The target is a gamma-glutamyl AIG2-like cyclotransferase from Leeuwenhoekiella.

Target sequence: MAFLFTYGSLQNIKIQKELFGRKLEGKKDILKKYRLGTIKIPENHPQAKTYFIAIYTGDKYDQIAGSVYELQDFELALADEYEGSSYERKIITLASNTKANIYCEIQKNNID

Starting nanobody, numbered sequentially: EVQLVESGGGLVQAGGSLRLSCVASGISLEGHFLAWYRQPPGNERDWVATILDDVTNYADSVKGRFTVSRDNAKNTLYLQMNSLEPEDTATYYCWDNQYDIWGQGTLVTVSS

Co-folded model of the target and the binder:
């Protein structure tokens, strides 16, 4: 069992049913010190190729609202497949003090 | 029948202001993750702003000039656009993430 905070298309009921086979029961929460941006992903998605992405800023005035879902381990693996390799997944403490997985911008400044 | 209907578009001089409305019928917008997008002539649809409850996020190109808001009693999403520039010329669409539904759009033309 794991918590997942989502701020994009995984909040969509049709996508939840298609991906998980069920509507998820979620709780609203806030991811602090991140701002919402967009990323172009070179995939064959039928919609726009631009997706939402959480960008860490460290600024206390930046925040993203979203939903927290409790997922089984296999469901988190399905979410990983859906989000693909353009995101980094990490565990963050949300404004509610819930520790949850988030999909965010890949940090590429690590030379070592 | 679930519909989102945008209105308030038109021709405006650079530096001017417009307020767009998106009225929902057949669903309640309350508690939903909502967005404005725009499609400039001959280009793809771009994200403009998001709102979930009272948390908002904006594309860099409109930050400080545009304000997204909602009135739950009127089941309406708004976009206040100030300091308009010719590059803001586009068809503006509202979007409900939970149901993945779009309005049919309202055209905004900003002349120099």
């Amino acid at each position: 069992m794991a918590f997942l905070f989502t701020y994009g298309s995984l909040q969509n009921i049709k996508i939840q049913k298609e991906l998980f086979g069920r509507k998820l029961e979620g709780k609203k929460d806030i991811l602090k010190k991140y701002r919402l941006g967009t990323i172009k992903i070179p995939e064959n998605h039928p919609q726009a190729k631009t997706y939402f992405i959480a960008i860490y800023t460290g600024d206390k005035y930046d925040q993203i609202a979203g939903s927290v879902y409790e997922l089984q381990d296999f469901e988190l693996a399905l979410a990983d497949e859906y989000e693909g390799s353009s995101y980094e997944r990490k565990i963050i403490t949300l404004a509610s003090n819930t520790k949850a997985n988030i999909y965010c911008e890949i940090q590429k400044n690590n030379i070592d | 029948e679930v519909q989102l209907v945008e209105s308030g578009g038109g021709l405006v001089q650079a530096g001017g202001s417009l307020r767009l409305s998106c009225v929902a019928s057949g669903i309640s917008l309350e508690g939903h993750f909502l967005a404005w997008y725009r499609q400039p002539p001959g280009n793809e649809r771009d994200w403009v702003a998001t709102i979930l409850d009272d948390v908002t996020n904006y594309a860099d190109s409109v930050k400080g000039r545009f304000t997204v808001s909602r009135d739950n009693a009127k089941n309406t999403l708004y976009l206040q656009m100030n300091s308009l520039e010719p590059e803001d010329t586009a068809t503006y669409y509202c979007w409900d993430n939970q149901y993945d539904i779009w309005g049919q759009g309202t055209l905004v033309t900003v002349s120099s």

Every structure and outcome here is a computed prediction, untested by experiment.

The first design makes two swaps in the binder's CDR3, Tyr99→His and Asp100→Arg. Both old residues graze the target's Asn12, and Tyr99 also brushes Ile13. The pair is predicted to impair binding severely, and no reliable pose emerges. Such light contacts do not explain the loss, and neither swap can be singled out.

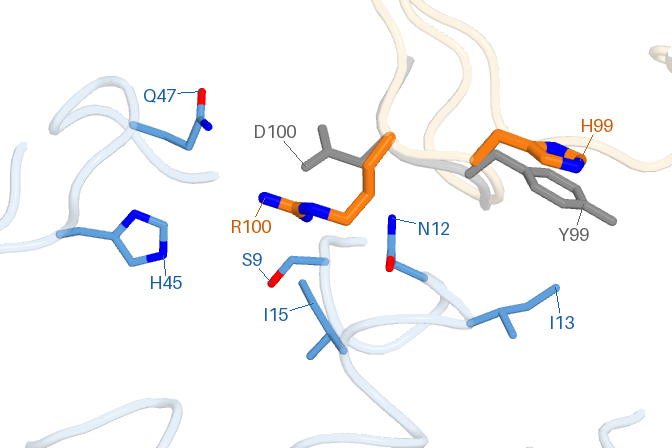
Tyr99→His and Asp100→Arg overlaid on the earlier pose near target Asn12 and Ile13, with old side chains gray, new ones orange and target residues blue. In every panel, a dashed line is a polar contact in that particular model; the discussion ignores those that don't recur across predictions.

Again from the starting sequence, Gly31→Leu in CDR1 is paired with Asn97→Phe in CDR3. Gly31 only skims the target's Lys28, while Asn97 hydrogen-bonds to the backbone of target Gly8 and, through its own backbone, to Asn12. Binding is predicted to be impaired. Leu31 gains nothing, and Phe97 rests against target Phe52, but both bonds vanish, along with one from binder Gln98 to Asn12. The added packing probably cannot repay those polar losses.

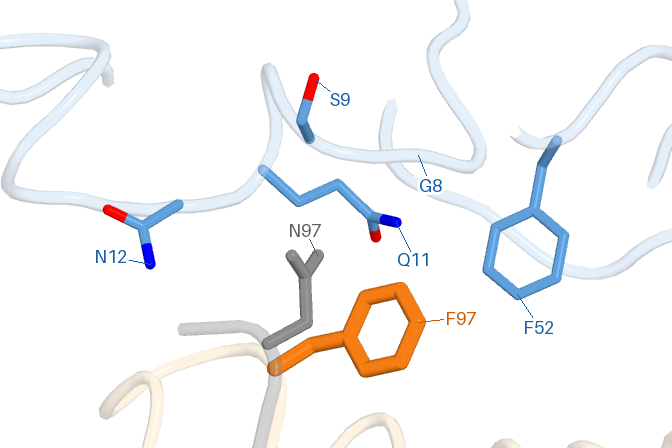
Asn97→Phe with target Gly8, Asn12 and Phe52.

Val55→Tyr in CDR2 comes with Tyr99→Arg. Val55 lies against the target's strand residues Gln63, Ile64 and Ala65, and Tyr99 sits at the fringe of the site. The prediction is that binding is badly impaired, with no dependable pose. A large ring may not fit where valine sits, though the arginine could also be responsible.

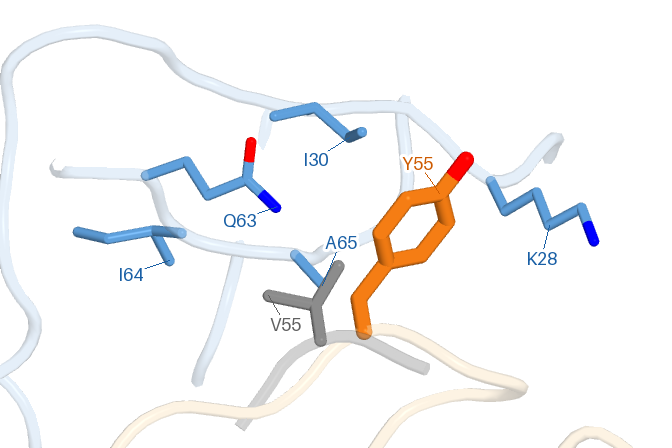
Val55→Tyr with target Gln63, Ile64 and Ala65.

The next design combines Asp53→Ser in CDR2 with Gln98→Leu in CDR3. Asp53 packs against the target's Lys28 and forms a salt bridge with it, and Gln98 bonds to target Asn12 through its backbone. This pair is predicted to improve binding and becomes the best design so far. Leu98 keeps the backbone bond and adds hydrophobic contact with target Ile13. Ser53 gives up the salt bridge, but binder Gly31 now hydrogen-bonds to Lys28 through its backbone. These gains seem to outweigh both the lost bridge and the loss of binder Asn97's bond to Gly8, although the credit cannot be divided between the swaps.

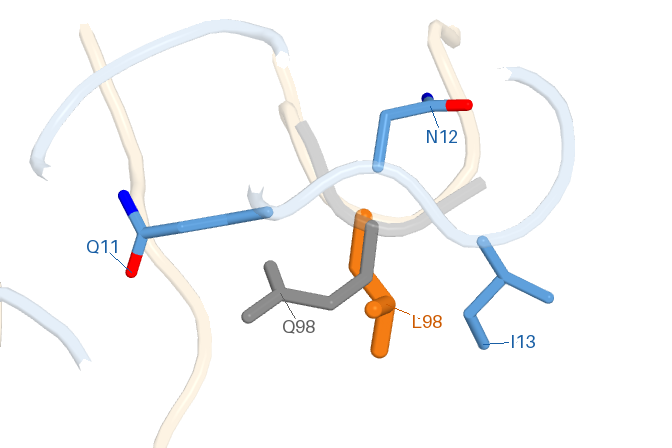
Gln98→Leu with target Gln11, Asn12 and Ile13.

On that new background, Thr50→Leu changes a CDR2 residue nestled against the target's Leu36 and Phe52. It is predicted to impair binding. Leucine touches the same two residues, but binder Asn57 loses its hydrogen bond to the Leu36 backbone. Even beside hydrophobic partners, extra bulk may push a neighbor out of place.

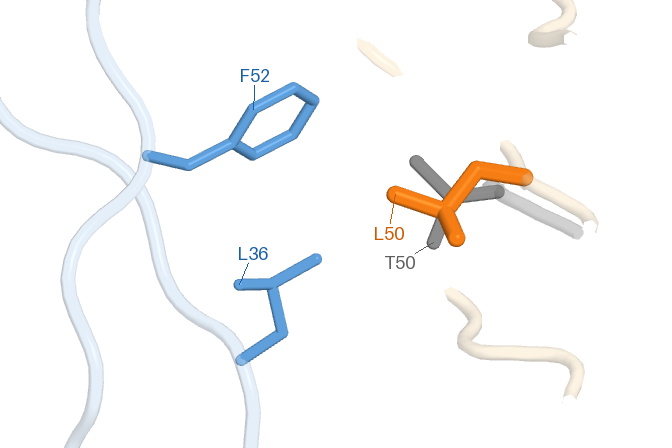
Thr50→Leu with target Leu36 and Phe52.

Leu52→Ile rearranges a CDR2 side chain that now contacts the target's Lys28, Ala65 and Gly66. Predicted binding is impaired. Isoleucine retains only Ala65, probably because branching nearer the backbone prevents it from covering the same surface.

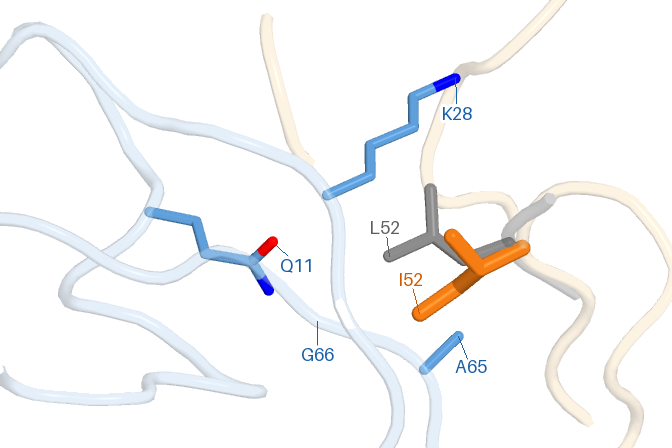
Leu52→Ile with target Lys28, Ala65 and Gly66.

Val55→Leu and Asn57→Asp are tried together in CDR2. Val55 now touches the target's Ile30 as well as residues 63 to 65. Asn57 leans on target Leu36 and hydrogen-bonds to the backbones of Leu36 and Gln63. The design is predicted to impair binding greatly and finds no settled pose. Aspartate lacks asparagine's hydrogen-bond donor and leucine needs more room than valine, so either could be at fault.

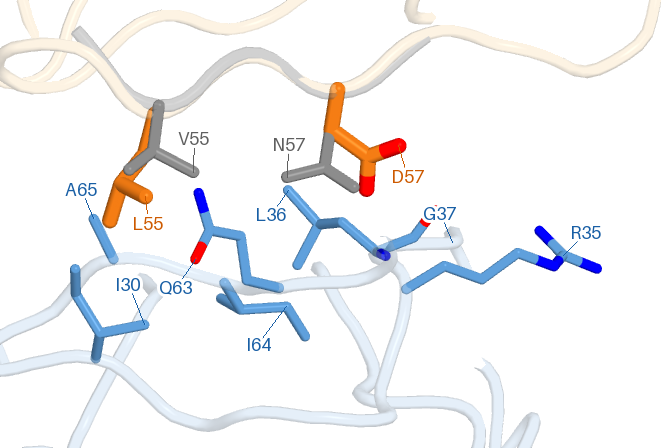
Val55→Leu and Asn57→Asp overlaid on the earlier pose, with target Ile30, Leu36, Gln63 and Ile64.

Asn97→Ser shortens a CDR3 residue whose remaining hydrogen bond runs from its backbone to the target's Asn12. The swap is predicted to impair binding. Serine keeps that bond, so the contacts leave the result unexplained.

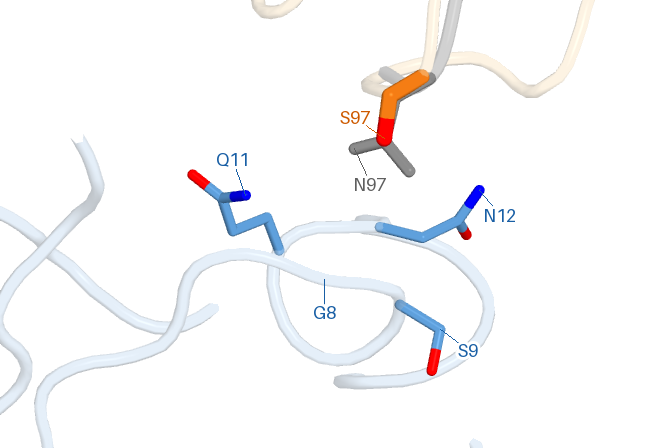
Asn97→Ser with target Gln11 and Asn12.

Thr50→Tyr puts an aromatic ring where threonine meets the target's Leu36 and Phe52. Here the predicted impairment is large, and no credible pose remains. Together with the leucine result, this suggests that the space suits only a small side chain.

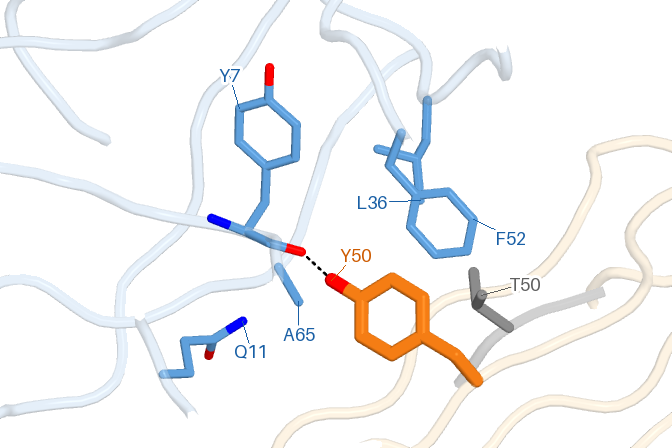
Thr50→Tyr with target Tyr7, Leu36 and Phe52.

Val55→Arg, on its own, replaces the valine lying against the target's Ile30 and residues 63 to 65. It is predicted to impair binding sharply, leaving the pose uncertain. A long, charged side chain is probably a poor match for this close, largely nonpolar contact.

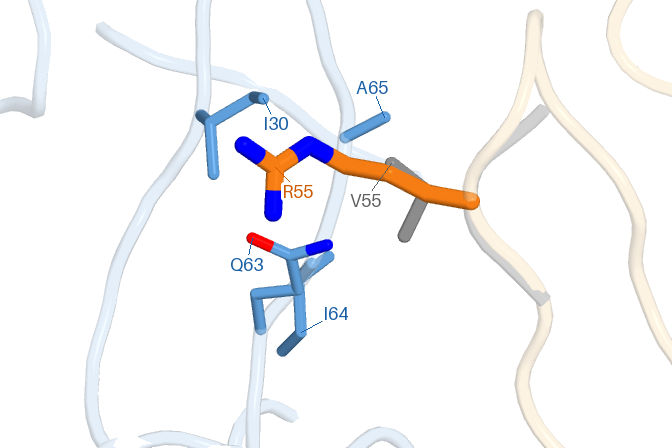
Val55→Arg overlaid on the earlier pose, with target Ile30, Gln63, Ile64 and Ala65.

Asp100→Gln removes the charge from a CDR3 residue that just grazes the target's Asn12. Binding is predicted to be heavily impaired. The nanobody shifts, bringing Gln100 against target Lys49 and making new contacts with Gly8, Gln11 and Lys28. Meanwhile, binder Gly31 loses its bond to Lys28, Thr50 leaves Leu36, and Leu52 leaves Ala65. Aspartate may help shape CDR3, which would explain why a residue with so little contact matters.

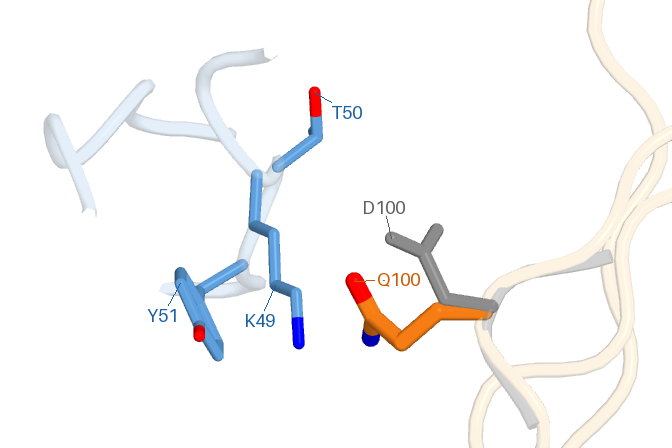
Asp100→Gln with the old binder overlaid on the new pose, near target Lys49, Thr50 and Tyr51.

Asn57→Ser is joined by Tyr58→Arg in CDR2. Asn57 bonds to the target's backbone at Leu36 and Gln63, whereas Tyr58 only brushes Leu36. Together they are predicted to impair binding. Ser57 still touches Leu36 but makes neither bond, Arg58 finds no lasting partner, and binder Val55 loses target Ile64. Serine is probably too short to bridge the two strands, though the arginine may contribute.

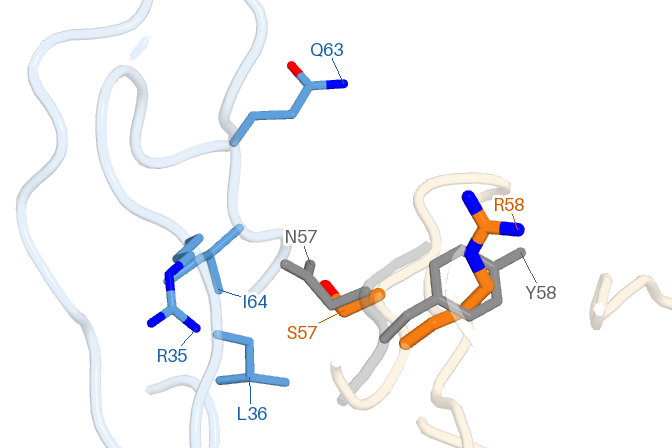
Asn57→Ser and Tyr58→Arg with target Arg35, Leu36, Gln63 and Ile64.

Phe33→Met exchanges a CDR1 ring that rests on the target's Phe52. The swap is predicted to improve binding and is carried forward in the best design so far. Met33 reaches target Tyr7 as well as Phe52. In CDR3, Leu98 gains a backbone-to-backbone hydrogen bond with target Ile13, and Tyr99 settles against the same residue. A flexible hydrophobic chain may fit between the target's rings more easily, letting CDR3 sit closer.

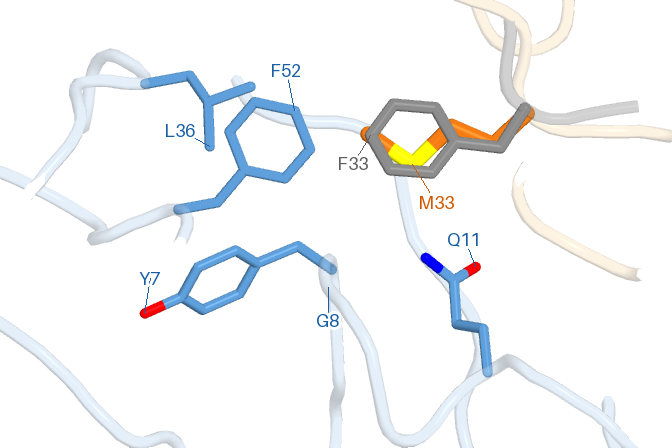
Phe33→Met with target Tyr7 and Phe52.

With methionine in place, Val55→Ser is combined with Asn97→Trp. Val55 covers the target's Ile30 and residues 63 to 65, and Asn97's backbone bonds to target Asn12. The predicted result is greatly impaired binding without a trustworthy pose. Serine offers less nonpolar surface and tryptophan may crowd the region around Asn12, but their effects cannot be separated.

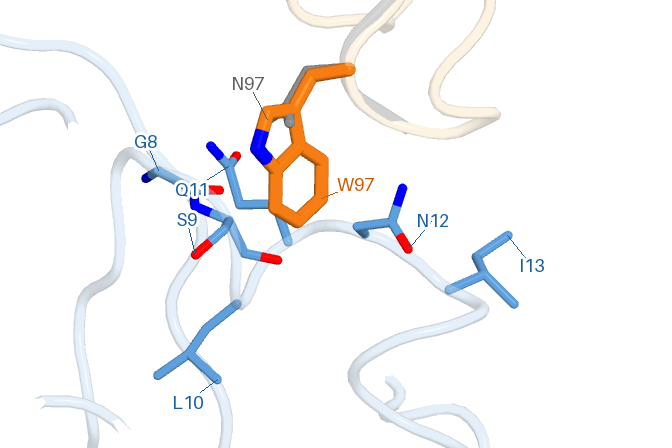
Asn97→Trp overlaid on the earlier pose, with target Gly8, Gln11 and Asn12.

Leu98→Asp and Tyr99→Gly alter two CDR3 residues that pack against the target's Ile13, with Leu98 also making backbone bonds to Asn12 and Ile13. Predicted binding is essentially unchanged, and the swaps are not kept. Asp98 retains only the Asn12 bond, which Gly99 hardly adds to. The Ile13 contacts may be dispensable, or their loss may be offset in a way the contacts do not show.

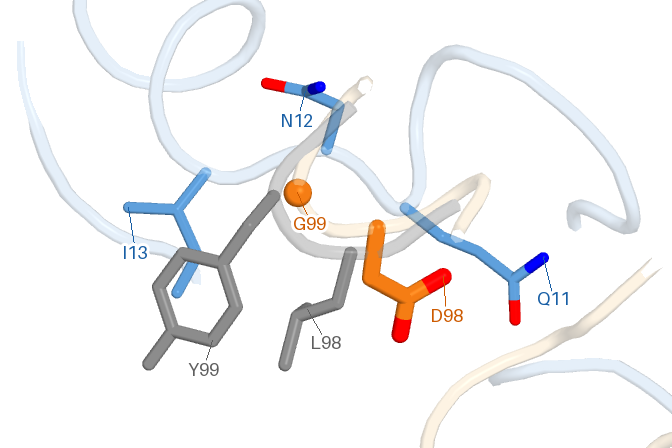
Leu98→Asp and Tyr99→Gly with target Asn12 and Ile13.

Asn57→Thr accompanies Leu98→Asn. Asn57 links the target's Leu36 and Gln63 backbones, while Leu98 engages target Asn12 and Ile13. This design is predicted to impair binding severely and has no well-defined pose. Since position 98 has just accepted aspartate in another pair, the loss of Asn57's amide is the likelier cause, though unproven.

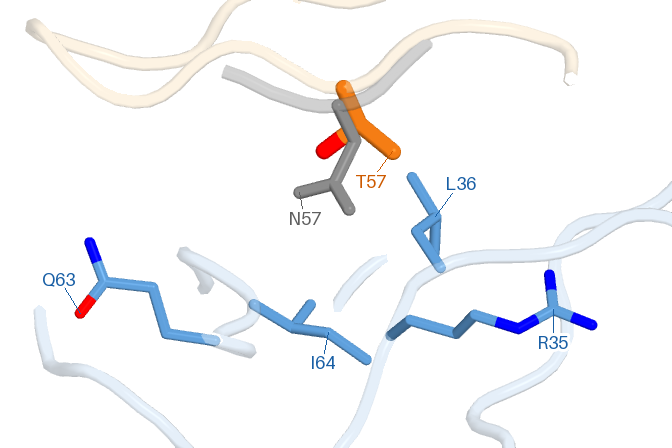
Asn57→Thr with target Leu36 and Gln63.

Asn57→Gln keeps the amide that bonds to the target's Leu36 and Gln63 but extends it by one carbon. A large impairment of binding is predicted. Glutamine still touches Leu36 and bonds to Gln63, but the Leu36 bond disappears and binder Val55 loses target Ile64. The position appears to need asparagine's exact reach as well as its chemistry.

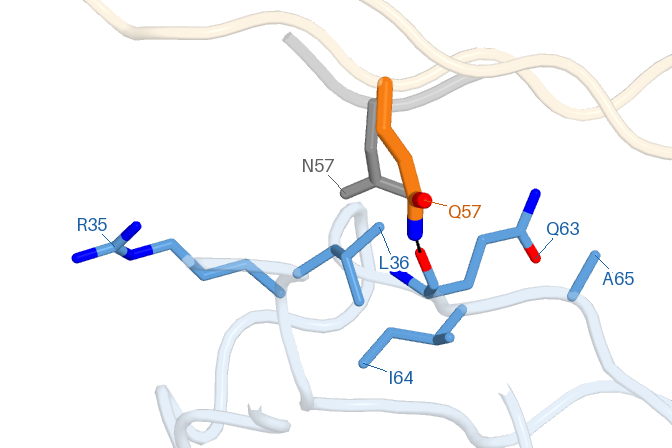
Asn57→Gln with target Leu36, Gln63 and Ile64.

His32→Asp changes a CDR1 residue that has no persistent contact with the target. It is predicted to leave binding about as it was and is set aside. Aspartate finds no partner either, which probably explains the indifference.

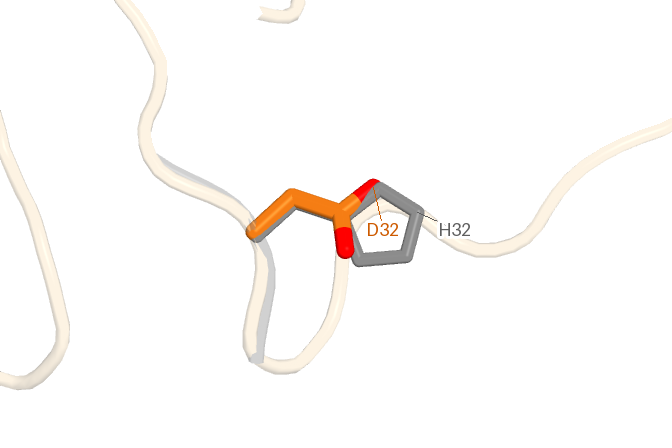
His32→Asp, with no target residue close enough to draw.

Leu98→Arg replaces the CDR3 leucine that packs against the target's Ile13 and makes backbone bonds to Asn12 and Ile13. It is predicted to improve binding and becomes the best design so far. Arginine preserves all of those contacts. It also hydrogen-bonds to target Gln16 and the backbones of Gln11 and Leu24, and forms a salt bridge with Glu25. Its long stem apparently does leucine's job while its charged tip reaches polar groups beyond.

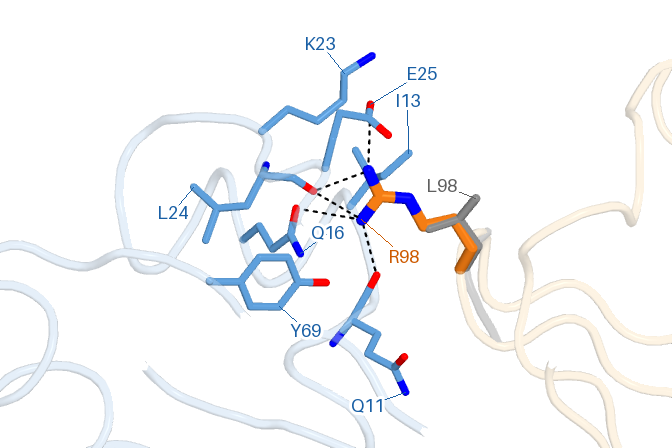
Leu98→Arg with target Gln11, Ile13, Gln16, Leu24 and Glu25.

The best design overall carries Phe33→Met, Asp53→Ser and Gln98→Arg, the last by way of leucine. Its modelled interface is confident, and it is predicted to bind far better than the starting nanobody.

Final sequence: EVQLVESGGGLVQAGGSLRLSCVASGISLEGHMLAWYRQPPGNERDWVATILSDVTNYADSVKGRFTVSRDNAKNTLYLQMNSLEPEDTATYYCWDNRYDIWGQGTLVTVSS

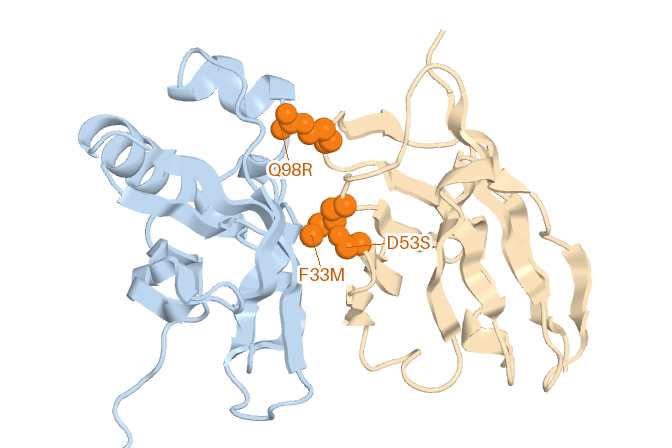
The final complex, with the target pale blue, the binder pale orange and the side chains that differ from the start as orange spheres.

Against this target, the predictions favor a closely fitted CDR2. Binder position 50 needs a small residue such as threonine against target Leu36 and Phe52, which the binder's Trp47 also covers, with Trp95 helping on Phe52. Leucine at 52 and valine at 55 suit the target strand from Gln63 to Gly66, and asparagine at 57 bridges the backbones of Leu36 and Gln63. Flexible methionine is favored at 33, beside target Tyr7. In CDR3, the predictions favor asparagine at 97 by target Gln11 and Asn12, arginine at 98 reaching past Ile13 to Gln16 and Glu25, and aspartate at 100 despite its slight contact. The salt bridge from position 53 to target Lys28 appears expendable. The swaps to avoid are those that add bulk at 50, put a long charged side chain at 55, or alter the shape at 52 or the reach at 57, however conservative they look.